Q: The target is a bacterial acyl-CoA thioesterase, with the sequence MKYYSRHCVKPGDLNPAQRLFGGQLLAWIDEEAAIFAGCQMGTPMLVTKLMSEIDFISPACCGDVVEFGFEVVGIGQSSLTVHCEVRNKQTQQLIVQVEQIVFVALDANGKPTPHTKAGMSLEQARRATKRNREVRERRLAG

The starting minibinder is GPKELVLSLEGLDDDGRPVTIRREFPDFDAVVRAMRRFESLFDRDAPKRASIEQRGDSPPAFPESREAVERAFS

Modelled complex:
């Protein structure tokens, strides 16, 4: 599991009990997960089909920095399934876990279309992602 | 108009009694707004479980514009 993004909890993000609103957290998860899934599928043309099961485990409070971790757990012809974990950056405490978020890649007509990882095993897809990151990092360092 | 997403939400209230909500919404923004209203029904410190799913053969109802995703690809 790698953590790709972070949000600071601000006063405007709080419910009356001084906790991060669950709805705000879901909005951040959908956006950040869509960025991750789009990069994995090689297209910004995608939609979310499902978030389940979403477990709200512990609260976040004003001034907390929450970080969003993602991992590919399923690959279909036009779909990608992502597992999400959100934790407090300072304490490492788990805030929310989303077992599965399902995305579908779309063509210009809004119809499901095969994506760049279609037909790969999870191991193949994870290996390809790691290799591409390492190549890019070496080029930037050089 | 049509209700494209189903929110299921369950947990405990302040008395430790189970609360279960299953409601349909036209889009994800409506789900997010409803979550703000529903949170007061639950014990703030108790765990909650939710799911959000696209109904059957309906058009996608999560955010159609992925401007942030497109920007990340730029």
């Amino acid at each position: 599991m790698k953590y790709y993004s972070r949000h600071c909890v601000k006063p405007g993000d709080l419910n009356p009990a001084q906790r991060l609103f669950g709805g705000q957290l879901l909005a951040w998860i959908d956006e950040e997960a869509a960025i991750f899934a789009g990069c994995q599928m090689g297209t910004p043309m995608l939609v979310t089909k499902l978030m389940s099961e979403i477990d709200f485990i512990s609260p976040a409070c004003c001034g907390d920095v929450v970080e969003f971790g993602f991992e590919v757990v399923g690959i279909g012809q036009s779909s990608l399934t992502v597992h999400c974990e959100v934790r407090n950056k300072q304490t490492q405490q788990l805030i929310v876990q989303v077992e599965q978020i399902v995305f579908v890649a779309l063509d210009a007509n809004g119809k499901p279309t095969p994506h760049t990882k279609a037909g790969m095993s999870l191991e193949q897809a994870r290996r390809a992602t790691k290799r591409n990151r390492e190549v890019r990092e070496r080029r930037l360092a050089g | 108009g049509p209700k494209e997403l189903v929110l299921s939400l369950e947990g405990l209230d302040d008395d430790g009694r189970p609360v279960t909500i299953r409601r349909e919404f036209p889009d994800f923004d409506a789900v997010v707004r409803a979550m703000r209203r529903f949170e007061s029904l639950f014990d703030r410190d108790a765990p909650k479980r939710a799911s959000i799913e696209q109904r059957g053969d309906s058009p996608p109802a999560f955010p159609e514009s992925r401007e942030a995703v497109e920007r990340a690809f730029s």

A: All structures and changes in binding described here are predictions, not measurements.

Q: What does D45→M do?

A: It makes a far poorer predicted binder, so the starting design remains the parent. The binder's loop residue D45 forms a salt bridge with target R19. Methionine cannot pair with that charge, which may explain why the variant has no reliable modelled placement.

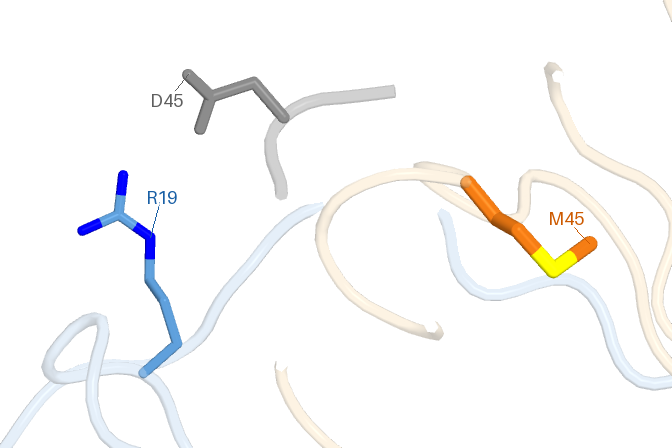
D45→M near target R19, overlaid on the parent's pose, with the old side chain gray, the new one orange and target residues blue. Each close-up shows one of several predicted models, with close polar atoms joined by dashes; some don't hold up in repeat predictions, and the text doesn't count them.

Q: And K48→V, in the binder's third strand?

A: Predicted binding is essentially unchanged, and the parent stays. Both residues lie against target F56 and hydrogen-bond to it backbone to backbone, so the lysine's charge appears dispensable.

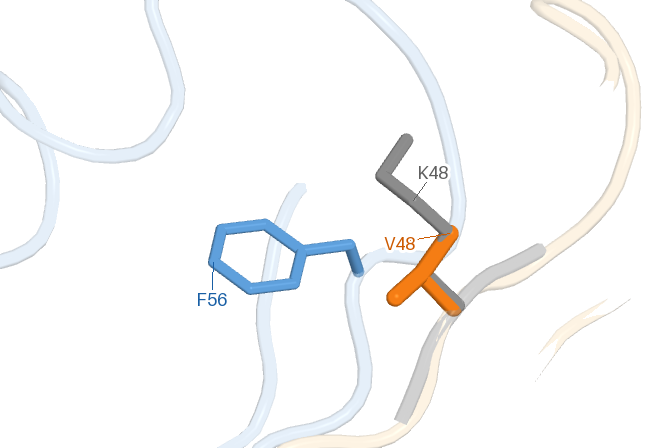
K48→V beside target F56.

Q: What about E64→N, in the second helix?

A: The variant comes out level in the prediction and is not kept. Neither side chain makes lasting contact with the target.

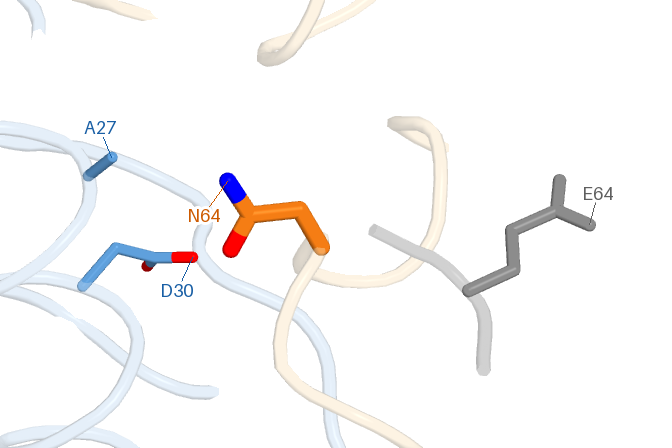
E64→N with target A27 and D30.

Q: How does E53→K + F73→P fare?

A: It is predicted to bind about as well as the parent, which stays. In the third strand, lysine rests against target L50 as glutamate does. In the second helix, F73 covers target G38, C39 and G42 to P44, whereas proline only grazes target I35, and the pose shifts. The contacts do not explain why that loss is tolerated.

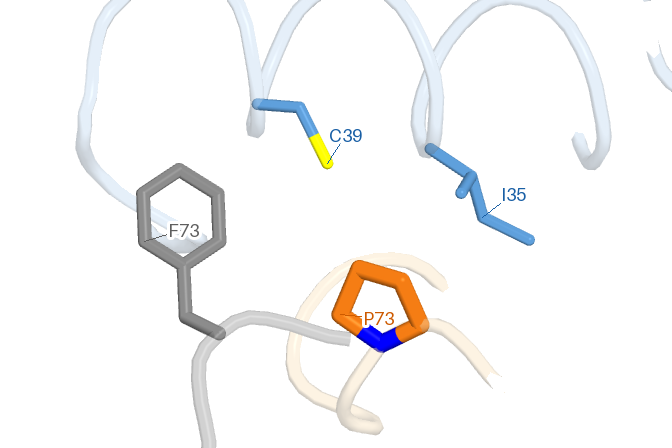
F73→P with target I35 and C39.

Q: What happens with L7→F + K48→V?

A: This is a better predicted binder and becomes the parent. V48 retains the contacts with target F56, while F7, in the first strand, just brushes target L26, which leucine does not steadily reach. Since K48→V alone is neutral, the phenylalanine probably matters, alone or together with valine. Its faint contact explains little of the gain.

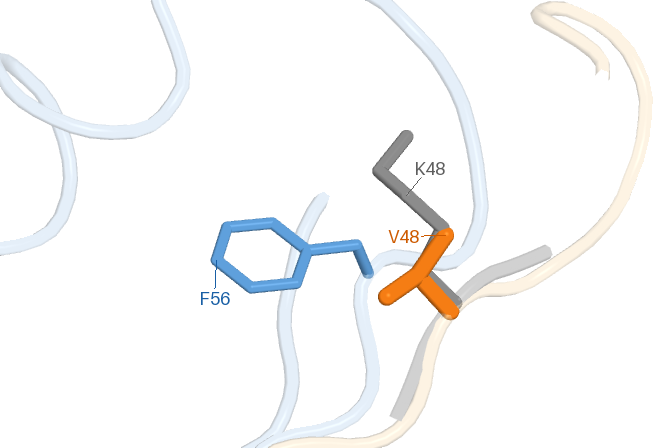
K48→V against target F56.

Q: What comes of A50→M, in the third strand?

A: It is predicted to bind much worse and is dropped. Alanine sits against target I54; methionine keeps the backbone hydrogen bond there and also reaches target L26 and F56. However, binder M35 loses target F56, and binder E39 loses its hydrogen bond to target N15. The longer side chain may crowd its neighbours out of place.

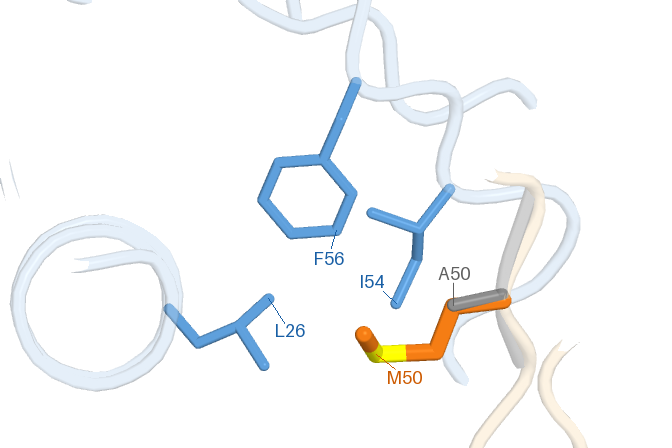
A50→M among target L26, I54 and F56.

Q: And Q54→N + E64→N?

A: Predicted binding hardly moves, so neither is carried forward. In the third strand, N54 preserves glutamine's backbone pairing with target K49 and adds further hydrogen bonding to it, without evident benefit. Binder position 64 still has no steady partner.

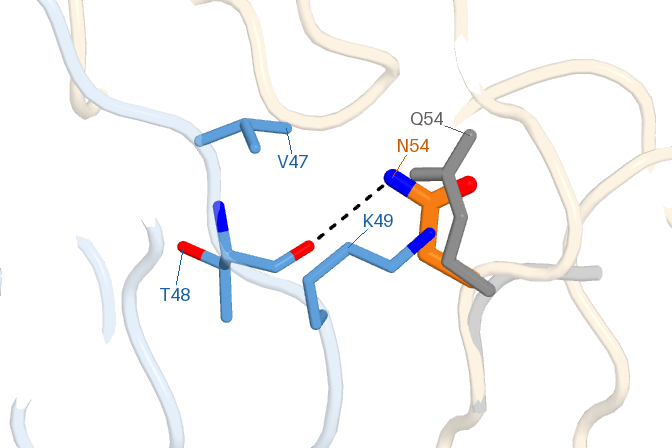
Q54→N with target V47, T48 and K49.

Q: What about R49→K + I52→V + R66→K?

A: The variant comes out behind in the prediction, and the parent stands. In the third strand, R49 forms salt bridges with target E53 and D55, but lysine holds only D55. Valine keeps the backbone pairing with target M51 but loses isoleucine's packing against M51 and I54. In the second helix, K66 gives up arginine's contact with target M45. Each side chain is shorter, and any of these losses could contribute.

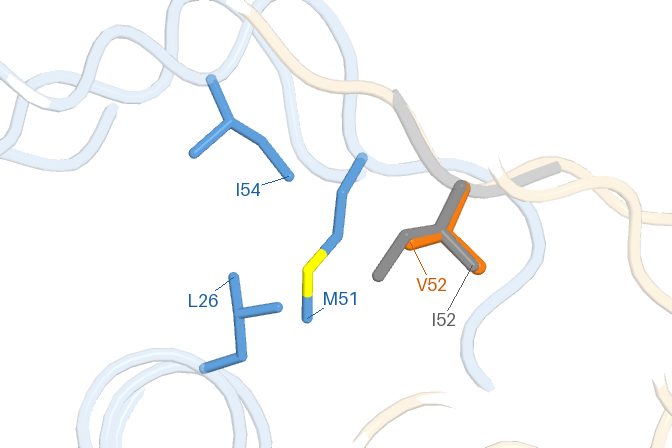
I52→V with target L26, M51 and I54.

Q: How does F62→N + V69→I + E70→A compare?

A: Together they are predicted to impair binding and are discarded. The loop residue F62 lies against target D30 and T48, while asparagine scarcely reaches D30. In the second helix, I69 adds target L46 to valine's contacts with A34, I35 and P44, but A70 largely lets go of P44. Lost packing may outweigh the addition, though the effects cannot be separated.

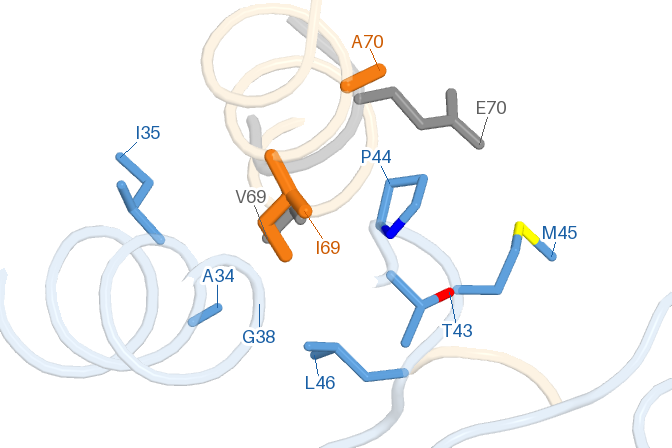
V69→I and E70→A with target A34, I35, G38 and T43 to L46.

Q: What does S51→R + Q54→N + P60→A do?

A: It comes out ahead in the prediction and becomes the parent. Serine in the third strand only touches target S52; arginine hydrogen-bonds to it, lies along target L50 and forms a salt bridge with target E53. N54 gains hydrogen bonding to target T48 and K49. The loop's A60 loses proline's contact with target V47, while nearby binder D57 pairs with target K49 and binder P59 meets target L106. Arginine suits this polar, acidic stretch, but no single substitution can be credited.

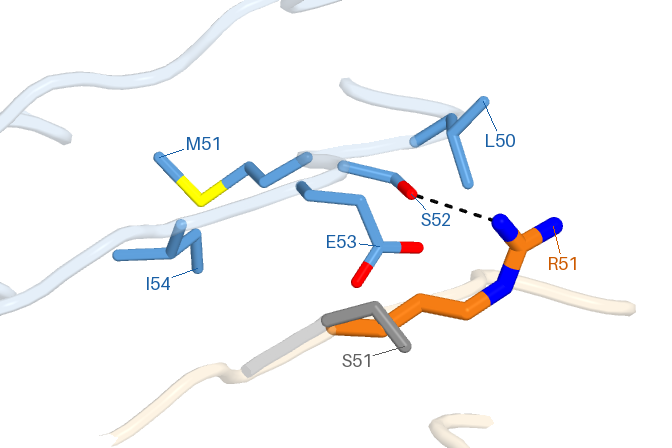
S51→R beside target L50 to I54.

Q: And D45→S + F62→L + F73→N?

A: That gives a poorer predicted binder, which is not kept. Serine loses the salt bridge with target R19. The pose shifts: L62 meets target P112 instead of D30 and T48, and N73 leaves the patch around target G38 and P44, only skimming Q100. Losing the acidic residue fits the D45→M result, but the missing aromatic rings may also count.

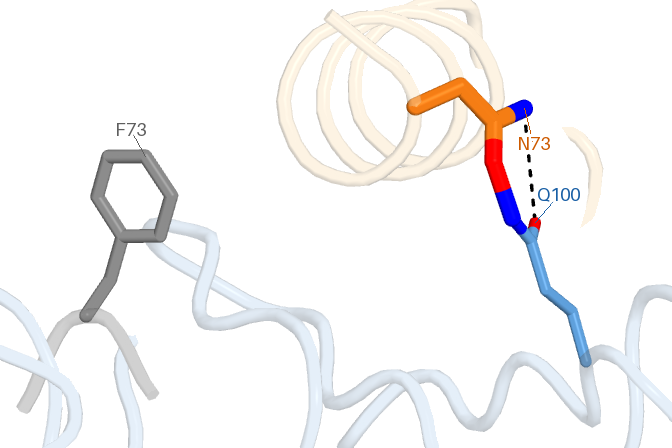
F73→N near target Q100.

Q: What about E39→A + S65→L?

A: Predicted binding is far worse, so the parent stays. From the first helix, E39 hydrogen-bonds to target N15 and the backbone of G22, and touches F21; alanine does none of this. In the second helix, leucine extends serine's contact with target D30 to A34 and L46. The lost hydrogen bonds are a plausible cause, though a greasy side chain beside an aspartate could also hurt.

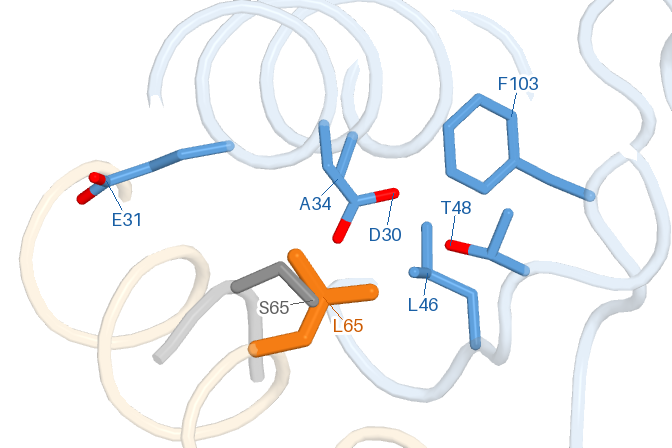
S65→L among target D30, E31, A34, L46, T48 and F103.

Q: How does F28→L + I52→L + A68→T fare?

A: It is neither a better nor a poorer predicted binder, and is set aside. In the first helix, L28 keeps target L26 and D30 but loses A27. L52 keeps target M51 but loses I54. In the second helix, T68 retains alanine's contacts with target E31 and I35 and adds a hydrogen bond to E31. Small gains and losses may cancel.

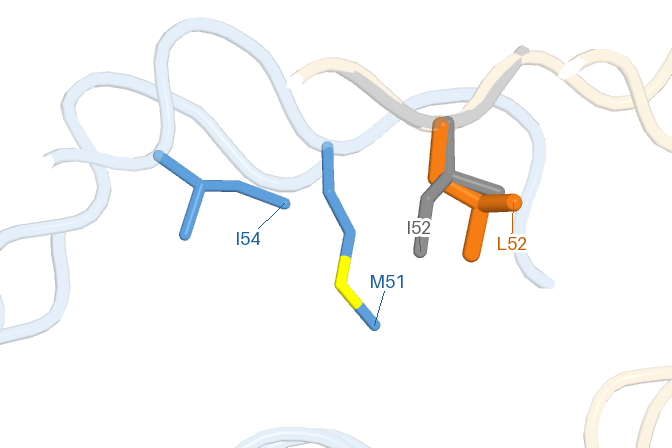
I52→L with target M51 and I54.

Q: What happens with A50→M + I52→M?

A: The pair falls far behind in the prediction and is dropped. Backbone pairing survives, with M50 reaching beyond target I54 to F56, and M52 keeping target M51 but losing I54. Since A50→M alone is also predicted to impair binding greatly, excess bulk at binder position 50 is the likely problem.

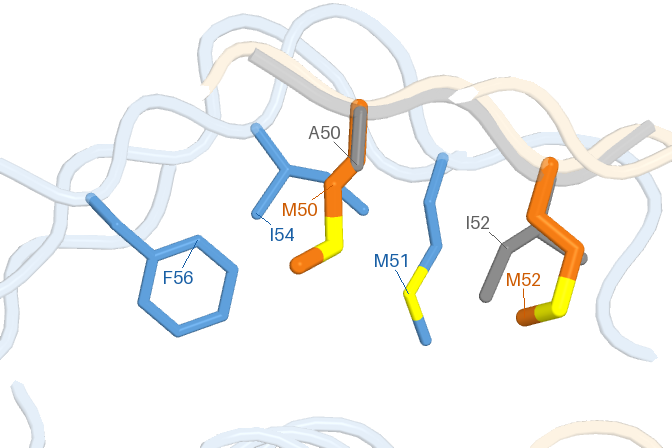
A50→M and I52→M with target M51, I54 and F56.

Q: And R36→N + N54→E + R55→S?

A: Predicted binding stays about the same, and so does the parent. In the first helix, N36 keeps arginine's contact with target F21 and adds a hydrogen bond to the backbone of target G23. E54 retains only the backbone pairing with target K49, and the loop's S55 loses a faint touch there. Asparagine's extra bonds at binder position 54 seem dispensable, or are offset.

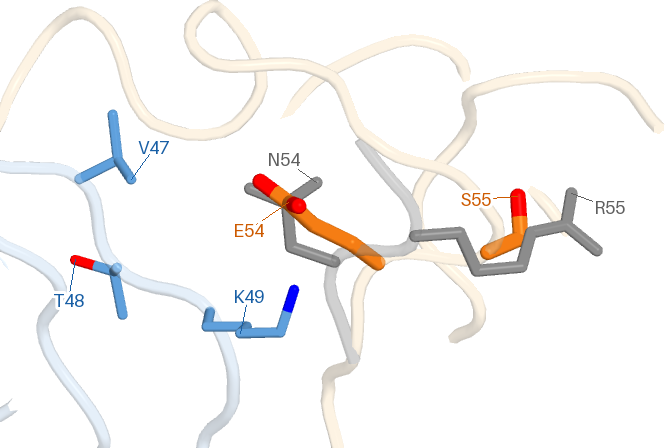
N54→E and R55→S with target V47, T48 and K49.

Q: What does R44→P do?

A: It ties with the parent in the prediction and is not adopted. This loop arginine has a backbone hydrogen bond to target R19 but also puts a positive charge next to it. Proline loses both and rests against target A17, perhaps an even trade.

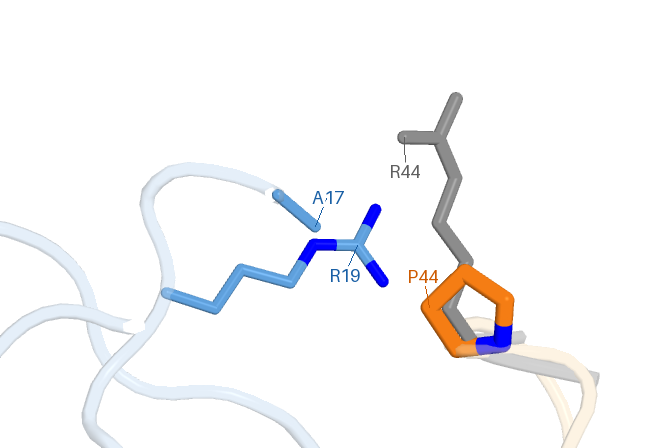
R44→P with target A17 and R19.

Q: What about R44→L + R49→Y + F62→P?

A: This variant is predicted to bind much worse and is discarded. L44 only brushes target N15 and R19. Y49 touches target D55 but cannot form arginine's salt bridges with it and target E53. P62 loses phenylalanine's contacts with target D30 and T48. Because binder position 44 tolerates proline, suspicion leans toward the other substitutions.

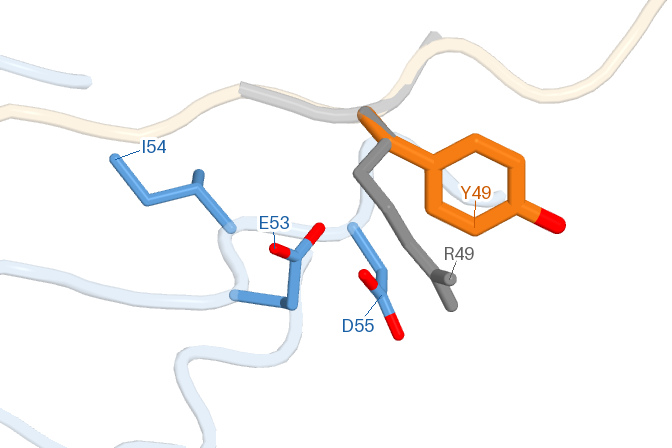
R49→Y with target E53, I54 and D55.

Q: How does V32→F + N54→Q compare?

A: It is a far poorer predicted binder, leaving the parent in place. In the first helix, valine touches target G23; phenylalanine spreads onto L26, A27 and D30, and binder F28 loses its hold on L26 and A27. Q54 keeps the backbone pairing with target K49 but loses asparagine's extra bonds. Earlier parents accommodate that glutamine, so crowding by the new ring is the likelier cause.

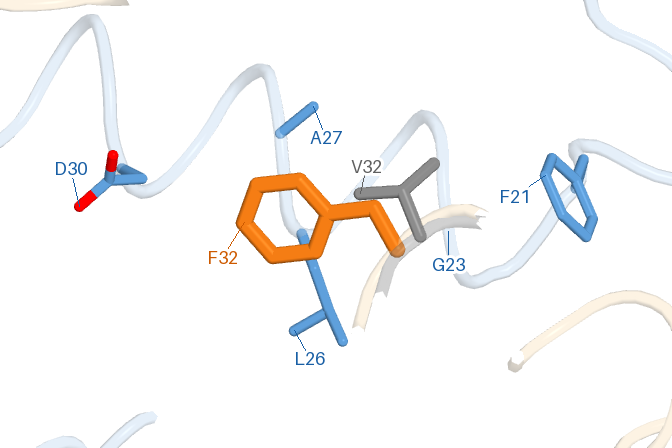
V32→F among target F21, G23, L26, A27 and D30.

Q: And D29→A, in the first helix?

A: It is predicted to improve binding and becomes the parent. Neither residue steadily touches the target, and binder E39 and F62 actually lose some packing, so the contacts do not explain the gain. Alanine may stabilize the helix, or remove a negative charge repelled at a distance by target D30 and E31.

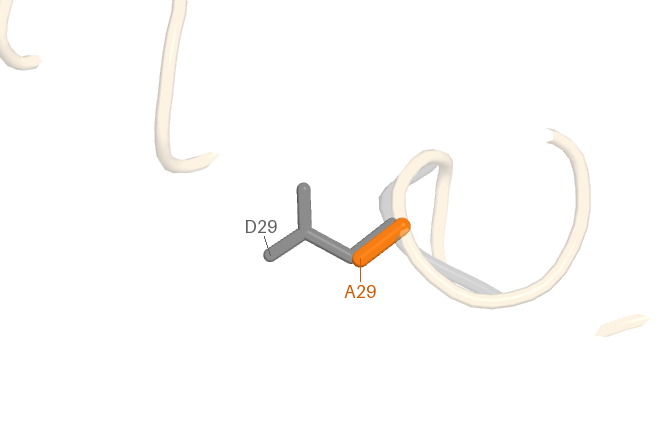
D29→A, with no target residue close enough to show.

Q: Which design is best overall?

A: That latest parent, a far better predicted binder than the start. It carries L7→F + D29→A + K48→V + S51→R + Q54→N + P60→A.

Its sequence is GPKELVFSLEGLDDDGRPVTIRREFPDFAAVVRAMRRFESLFDRDAPVRARIENRGDSPAAFPESREAVERAFS

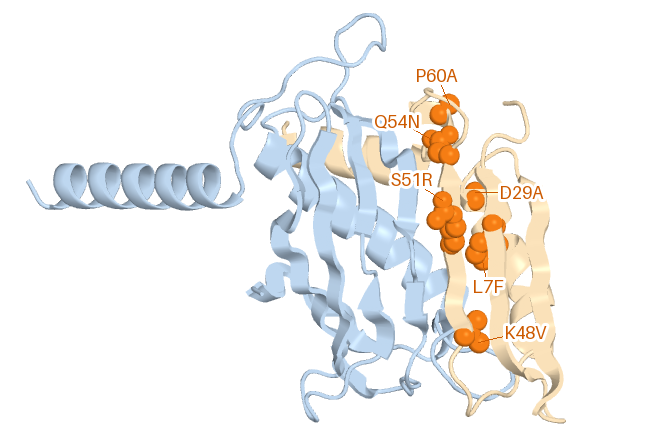
The final complex, with the target pale blue, the binder pale orange and the substituted side chains as orange spheres.

Q: What does this target want from a binder?

A: The predictions favor a strand, binder residues 48 to 54, paired backbone to backbone with target K49 to F56. Along it they favor small A50 against target I54, a hydrophobic residue such as I52 against target M51, and R49 facing target E53 and D55. Binder R51 belongs to an improved variant, although its salt bridge is absent from the final model.

Around target N15 to G23, the predictions favor binder D45 opposite R19, E39 for hydrogen bonding, and compact V32 beside M35. Binder F28 and F62 supply packing near target L26 and T48, with V69 and F73 around target I35 to P44. Binder F7 and A29 accompany predicted gains with little or no contact, while binder positions 44, 48, 54 and 64 tolerate some change.

The models argue against bulk at binder position 50 and probably 32, and against removing the charge at 45. They also disfavor losing E39, R49 or F62, though that evidence comes only from combined substitutions. Extra contacts alone do not promise better predicted binding, especially when they displace a neighbour.